# Reading a nanobody interface, one mutation at a time

We start with a nanobody modelled against a single-stranded DNA-binding protein from Bacillota.

The target: MNVVVETGRLVADPELRHTTSDIAVTGIRIAVNRPWRKDQEQKADFLDVTAWRGTAEFICRNFSKGDMIEVHGALRVADDYTDHDGNKRYGRPYILANDVGFCGSKSNAKKDTTSSSPKSVSGDTGDFQALPDDDDLPF

The starting nanobody: QVQLQESGGGLVQAGGSLRLSCAASGSTYGIIEMGWYRQAPGKQRELVAVIVPGETIYADSVKGRFTISRDNAKNTVYLQMDSLRPEDTAVYYCNADKFDEGLETYWGQGTQVTVSS

A model of the two together, with the target as the first chain:
Amino acid sequence: MNVVVETGRLVADPELRHTTSDIAVTGIRIAVNRPWRKDQEQKADFLDVTAWRGTAEFICRNFSKGDMIEVHGALRVADDYTDHDGNKRYGRPYILANDVGFCGSKSNAKKDTTSSSPKSVSGDTGDFQALPDDDDLPF
Amino acid sequence: QVQLQESGGGLVQAGGSLRLSCAASGSTYGIIEMGWYRQAPGKQRELVAVIVPGETIYADSVKGRFTISRDNAKNTVYLQMDSLRPEDTAVYYCNADKFDEGLETYWGQGTQVTVSS
């Protein structure tokens, strides 16, 4: 079983890219806060997330820098490689997103809202999947 | 930088077969799409066959005749071309898309395939 769920803020606006064969892909980096400590600055872990096809389009359409995002996916490690200097490098870990959702604070700039309760979609549905979709694996 | 090395092109009679190969080397981390495009004189480059996450895509004109396969351990793709026709005559280009925070597209120099009638 390979399941990752993380909630964090986008560190930059997502950018939608299309491969040469026109497959949508995006990469985002999210800042995930560590537990608060009263005597120290808030620390965060920075996690890389790759999304494909419909998930990539959804992220780019609905999220911007600073937005909270909940990511449901799988932990993957890219292939090892040798860099230009001849040093062996382990492939970096990343999250392959299977699904994403809104969480926490939302931007009201795109929507006409009237002082209603914020929508929350994080952690409250039964649609979370434990298995990654193998069909979305990169080479 | 990714370097793509193509091989297997040449001259063949109609009805014949060729097998192209393309090996990727250099900084191959993050290659997410590999495959083949072709360009006949005076025409635009067109998709022939590519391997992408979760599927294989073929141009309609080559379905049933061409088969793409990949050896992930070698970062190499192969194009088996059977039942070749004169209209398959073109320069065949290997393509690789690399995604590591951004999308980078690489092309080989091309290999000529000529199908004589």

Every structure and outcome here is a computer prediction, untested by experiment. Numbering runs sequentially along each chain, without an antibody numbering scheme.

The nanobody gathers E33, Y37, N95, D97 and W107 around the target's T19, T20 and S21. Its CDR2 loop meets target W52 and R53, CDR1 reaches Y81, and CDR3 lies along R17, H18 and V25 through G27. Several binder residues also touch F139, at the tip of the target's tail.

## Trial 1: E33D

Binder E33, in CDR1, hydrogen-bonds to target T19 and S21 and rests against S21. We shorten it to aspartate.

Predicted affinity decreases sharply. The model finds no convincing way to place the binder. Since the charge is unchanged, reach is the likely problem: the shorter side chain may fall short of its partners.

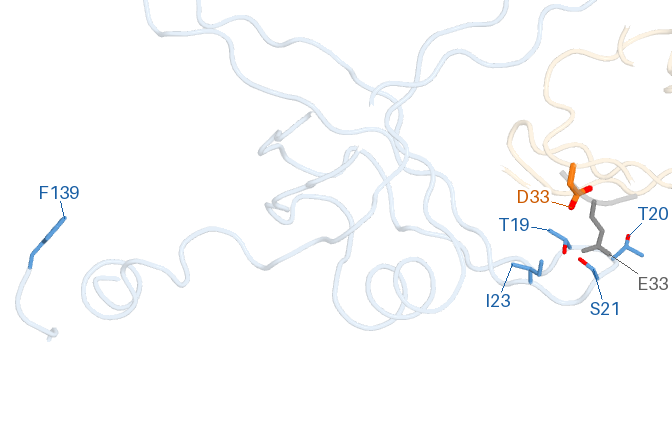
E33D near target T19, T20 and S21, with the old side chain gray, the new one orange and target residues blue. Only one of the repeated predictions is pictured each time, with dashes for its possible hydrogen bonds; only those that persist from model to model count as bonds in the text.

## Trial 2: E33P

Now proline replaces that same glutamate, the partner of target T19 and S21.

This design comes out far behind in the prediction, again without a reliable pose. Proline cannot make those side-chain hydrogen bonds, and it constrains the backbone. Both replacements suggest that this spot needs a polar group on a long arm.

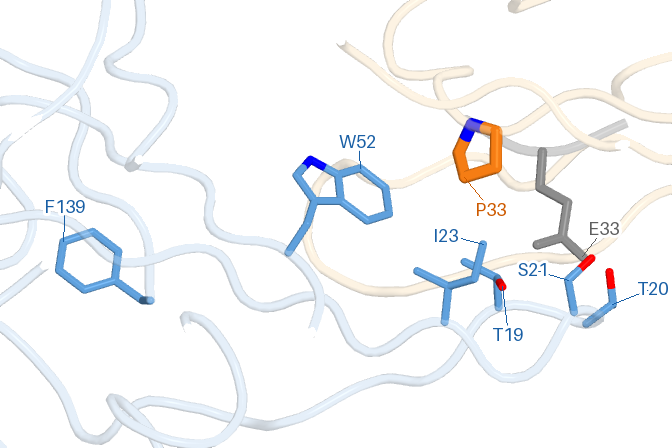
E33P with target T19, T20, S21 and I23.

## Trial 3: E101A

In CDR3, binder E101 forms a salt bridge with target R92. We trim it to alanine.

Predicted binding is essentially unchanged, and we keep the starting design. Alanine makes no lasting contact, so the bridge apparently adds little, perhaps because water competes well for both charges.

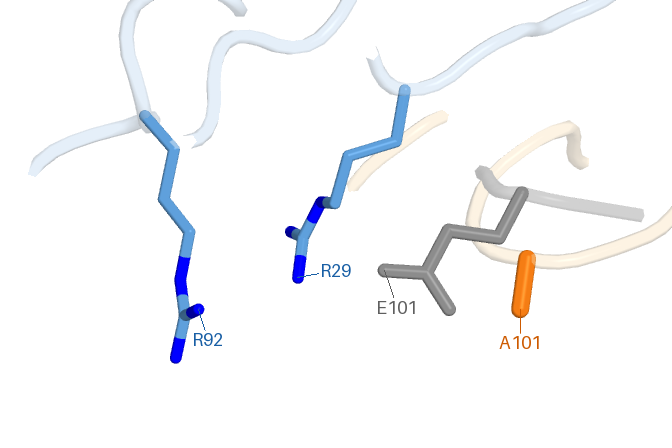
E101A with target R29 and R92.

## Trial 4: F99V

The ring of binder F99, also in CDR3, lies against target V25, T26, G27 and T50. Here it becomes valine.

The modelled interaction gets weaker. Valine loses touch with the target and the binder shifts, gaining some contacts but losing others, including the hydrogen bond from its Y37 to target T20. Glycine leaves an open patch on a strand, which a broad ring probably covers better than valine.

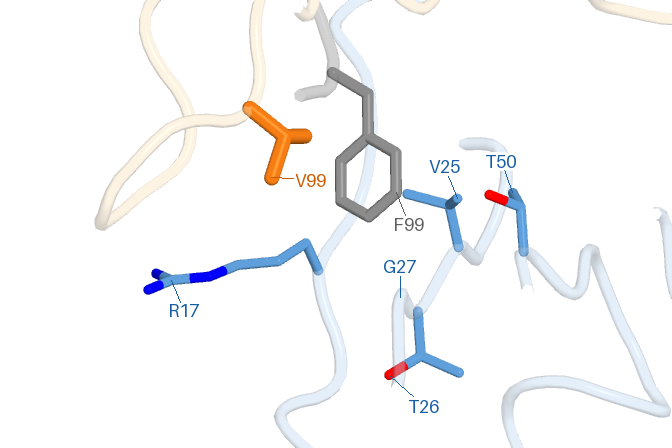
F99V with target V25, T26, G27 and T50.

## Trial 5: D97Y

Binder D97, in CDR3, sits against target T19 and T20, hydrogen-bonding to both the backbone and side chain of T20. We try tyrosine.

The mutation is predicted to impair binding severely. No trustworthy pose emerges. Plausibly, this snug polar site suits a compact carboxylate and has little room for a ring.

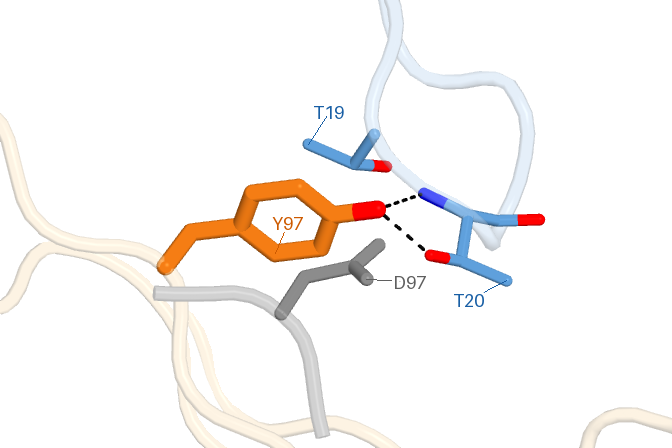
D97Y with target T19 and T20.

## Trial 6: V50G

Binder V50, in CDR2, only grazes target S21. Glycine removes its side chain altogether.

The result is a much poorer predicted binder. The model cannot settle on a placement, which such a faint contact hardly explains. Valine may instead support the nanobody's own strand and its binding neighbors.

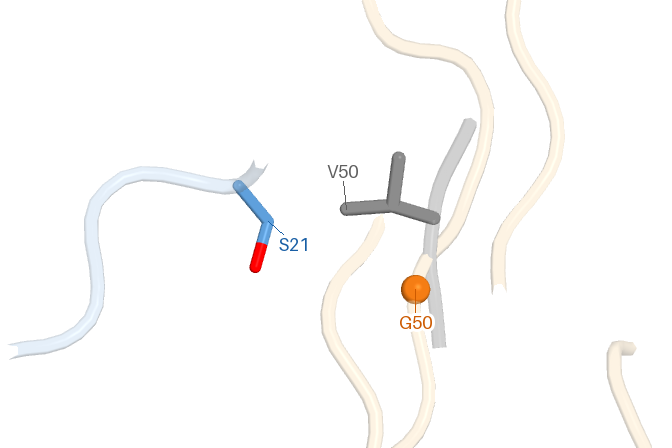
V50G with target S21.

## Trial 7: S27Y

Binder S27, in CDR1, has no consistent contact with the target. We enlarge it to tyrosine.

Predicted affinity increases, and S27Y becomes the running best. The ring settles against target Y81, D83 and H84. The pose shifts too: binder T28 now hydrogen-bonds to the backbone of target T82, and binder R70 pairs with target D79.

Binder E33 gives up its packing on target S21, and binder P53 its backbone bond to target R53. The likely benefit is a firmer hold around Y81, through both the ring and the accompanying bonds.

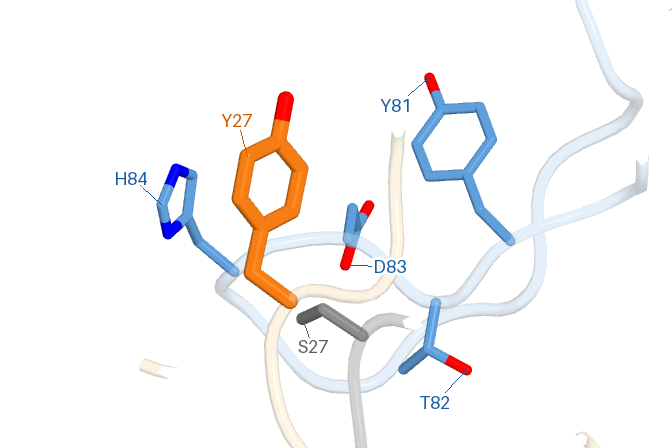
S27Y with target Y81, T82, D83 and H84.

## Trial 8: G54R

Working from S27Y, we put arginine at binder G54, a CDR2 position with no regular target contact.

It comes out behind the running best in the prediction. Arginine touches target L96 and hydrogen-bonds to N98, but brings positive charge close to R76. That repulsion, or the loss of glycine's backbone freedom, may outweigh the new contacts.

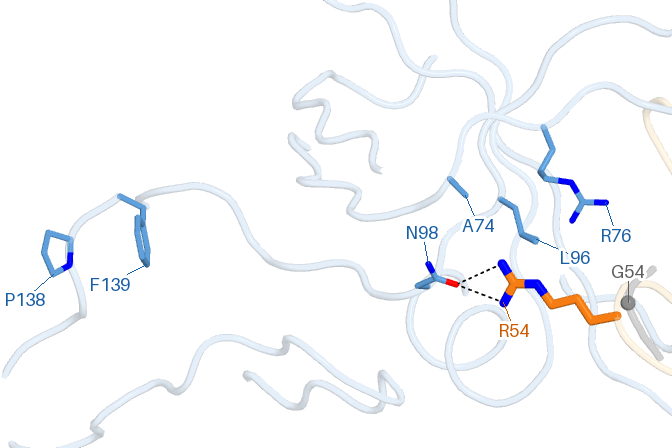
G54R with target R76, L96 and N98.

## Trial 9: D100Y

Binder D100, in CDR3, does not steadily engage the target. It becomes tyrosine.

Predicted affinity decreases. The tyrosine finds no partner either, so the contacts leave this result unexplained.

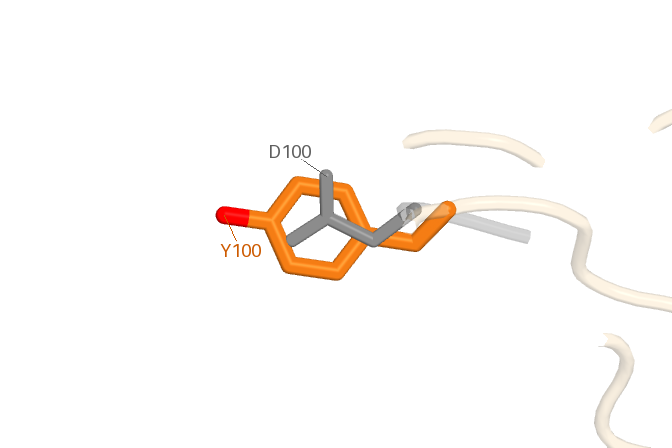
D100Y, with no target residue near enough to draw.

## Trial 10: Y29M

In the running best, binder Y29 of CDR1 leans on target Y81 and R92. We swap it for methionine.

This change is predicted to impair binding. Methionine keeps Y81 but loses R92. A flat aromatic ring can lie against both a tyrosine and an arginine, which a flexible chain probably does less well.

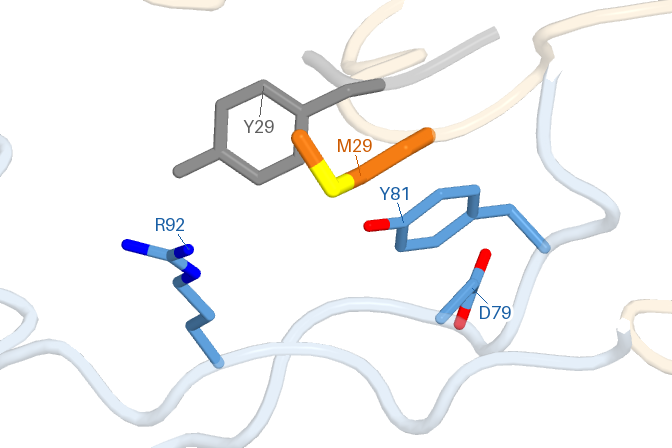
Y29M with target Y81 and R92.

## Trial 11: I32L

Binder I32, in CDR1, touches target V25 and W52. Leucine keeps its size but moves the branch point.

The modelled interaction gets weaker. Leucine holds on to W52, but the V25 contact goes and the pose moves. Shape seems to matter here, beyond simple hydrophobicity.

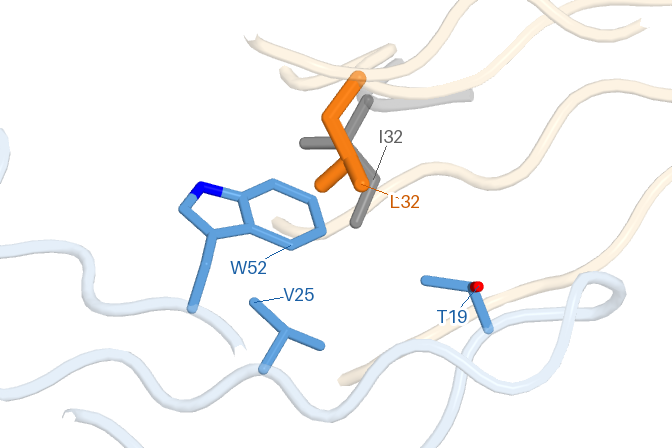
I32L with target V25 and W52.

## Trial 12: T28H

Binder T28, in CDR1, hydrogen-bonds to the backbone of target T82 through both its own backbone and its side chain. We substitute histidine.

We get a poorer predicted binder. Position 28 no longer makes steady contact, even through its backbone. Threonine's short hydroxyl side chain probably lets the chains approach closely, while a bulkier ring disturbs that fit.

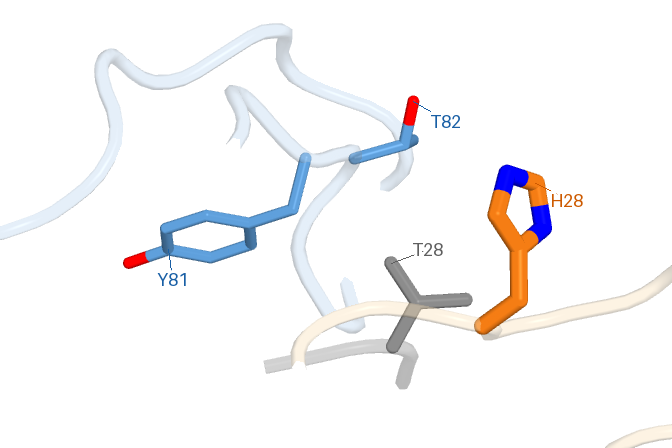
T28H with target Y81 and T82.

## Trial 13: P53D

Binder P53, in CDR2, rests on target W52. We change it to aspartate.

The mutation is predicted to improve binding, and the running best now carries S27Y and P53D. Aspartate still packs against W52, adds a hydrogen bond to it, and forms a salt bridge with target R53. Elsewhere, binder E33 regains its packing on target S21, while binder V52 leaves target I23.

The gain probably comes from placing a carboxylate where a hydrogen-bond donor and a positive charge are both available.

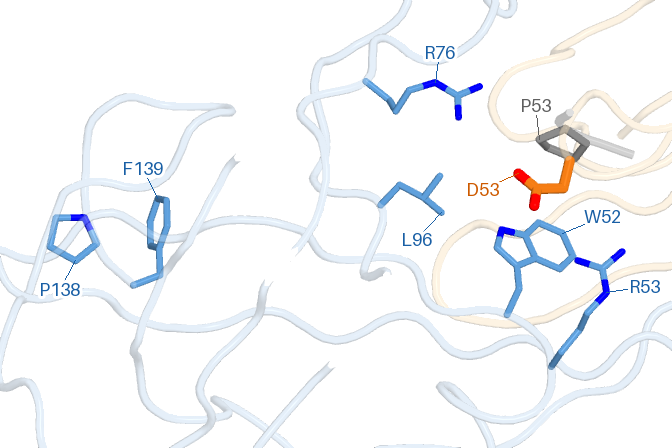
P53D with target W52, R53 and R76.

## Trial 14: L103F

Binder L103, in CDR3, lies against target R17 and H18. We try phenylalanine.

The prediction puts the two designs about level, so leucine stays. The ring touches the same residues, and extra packing appears from binder E33 to target T19 and binder F99 to target V25. This position seems to accept either hydrophobic shape.

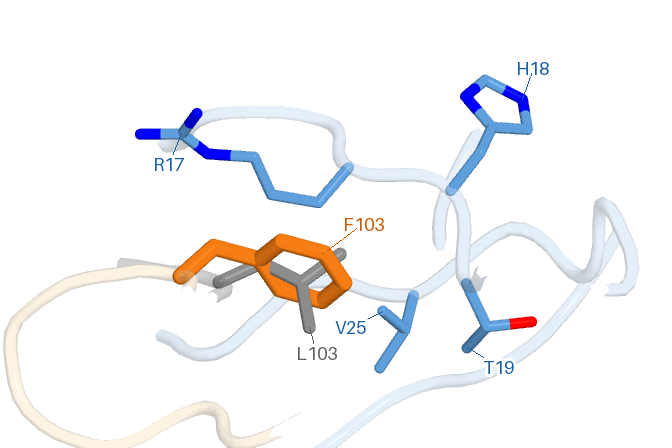
L103F with target R17 and H18.

## Trial 15: Y29N

We return to binder Y29, still against target Y81 and R92, and put in asparagine.

Predicted affinity decreases. As with methionine, Y81 stays in contact and R92 does not; binder N72 also loses a hydrogen bond to target D79. Both substitutions suggest that the ring's value lies in spanning Y81 and R92.

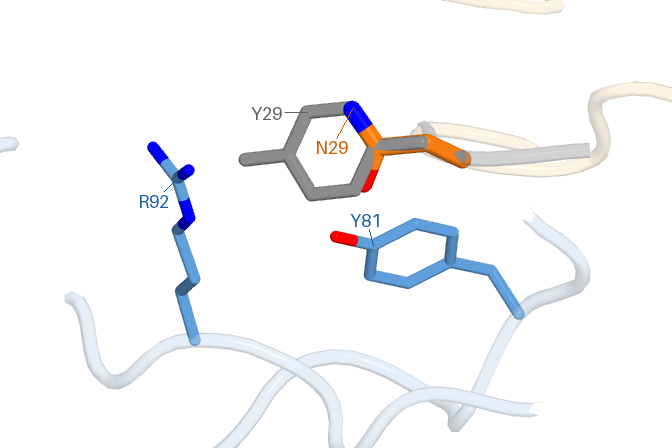
Y29N with target Y81 and R92.

## Trial 16: D97H

Histidine now replaces binder D97, which packs against target T19 and T20 and hydrogen-bonds to T20.

The modelled interaction gets far weaker. Yet histidine preserves those contacts, so they alone don't explain the drop. Some packing is gained nearby, but binder E33 loses its packing and backbone hydrogen bond with target S21, and binder N95 leaves target T20. Like tyrosine, histidine adds bulk and removes negative charge, and either could upset this cluster.

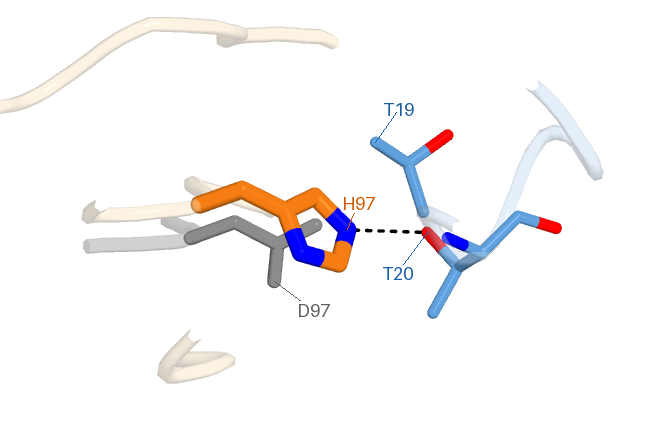
D97H with target T19 and T20.

## The resulting design

The best design overall carries S27Y and P53D. It comes out far ahead of the start in the prediction, with a confidently modelled interface.

Its sequence: QVQLQESGGGLVQAGGSLRLSCAASGYTYGIIEMGWYRQAPGKQRELVAVIVDGETIYADSVKGRFTISRDNAKNTVYLQMDSLRPEDTAVYYCNADKFDEGLETYWGQGTQVTVSS

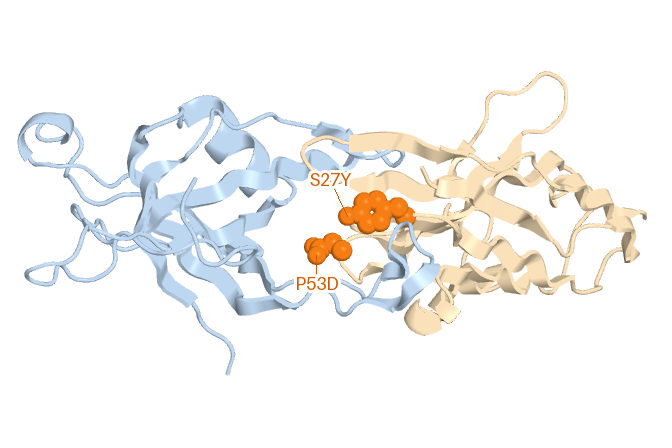
The whole final complex, with the target pale blue, the binder pale orange and the side chains changed by S27Y and P53D as orange spheres.

## What this target wants

The predictions favor, above all, a precise polar fit around target T19, T20 and S21: glutamate's reach at binder position 33 and a compact aspartate at 97, with valine retained at 50.

Along target Y81 through H84, they favor aromatic rings at binder positions 27 and 29, the latter also reaching target R92, with a small threonine between them bonding to the backbone of target T82. Target W52 and R53 suit isoleucine at binder position 32 and aspartate at 53, while target T26 and G27 suit a broad ring at 99. Binder position 103 takes leucine or phenylalanine, and the salt bridge from 101 appears dispensable.

The predictions argue against shortening binder E33, putting a ring in place of D97 or T28, stripping V50, giving up the rings of Y29 and F99, or bringing positive charge near target R76. Added bulk is favored where it finds a complementary surface, as at binder position 27, and disfavored at 100, where it finds none.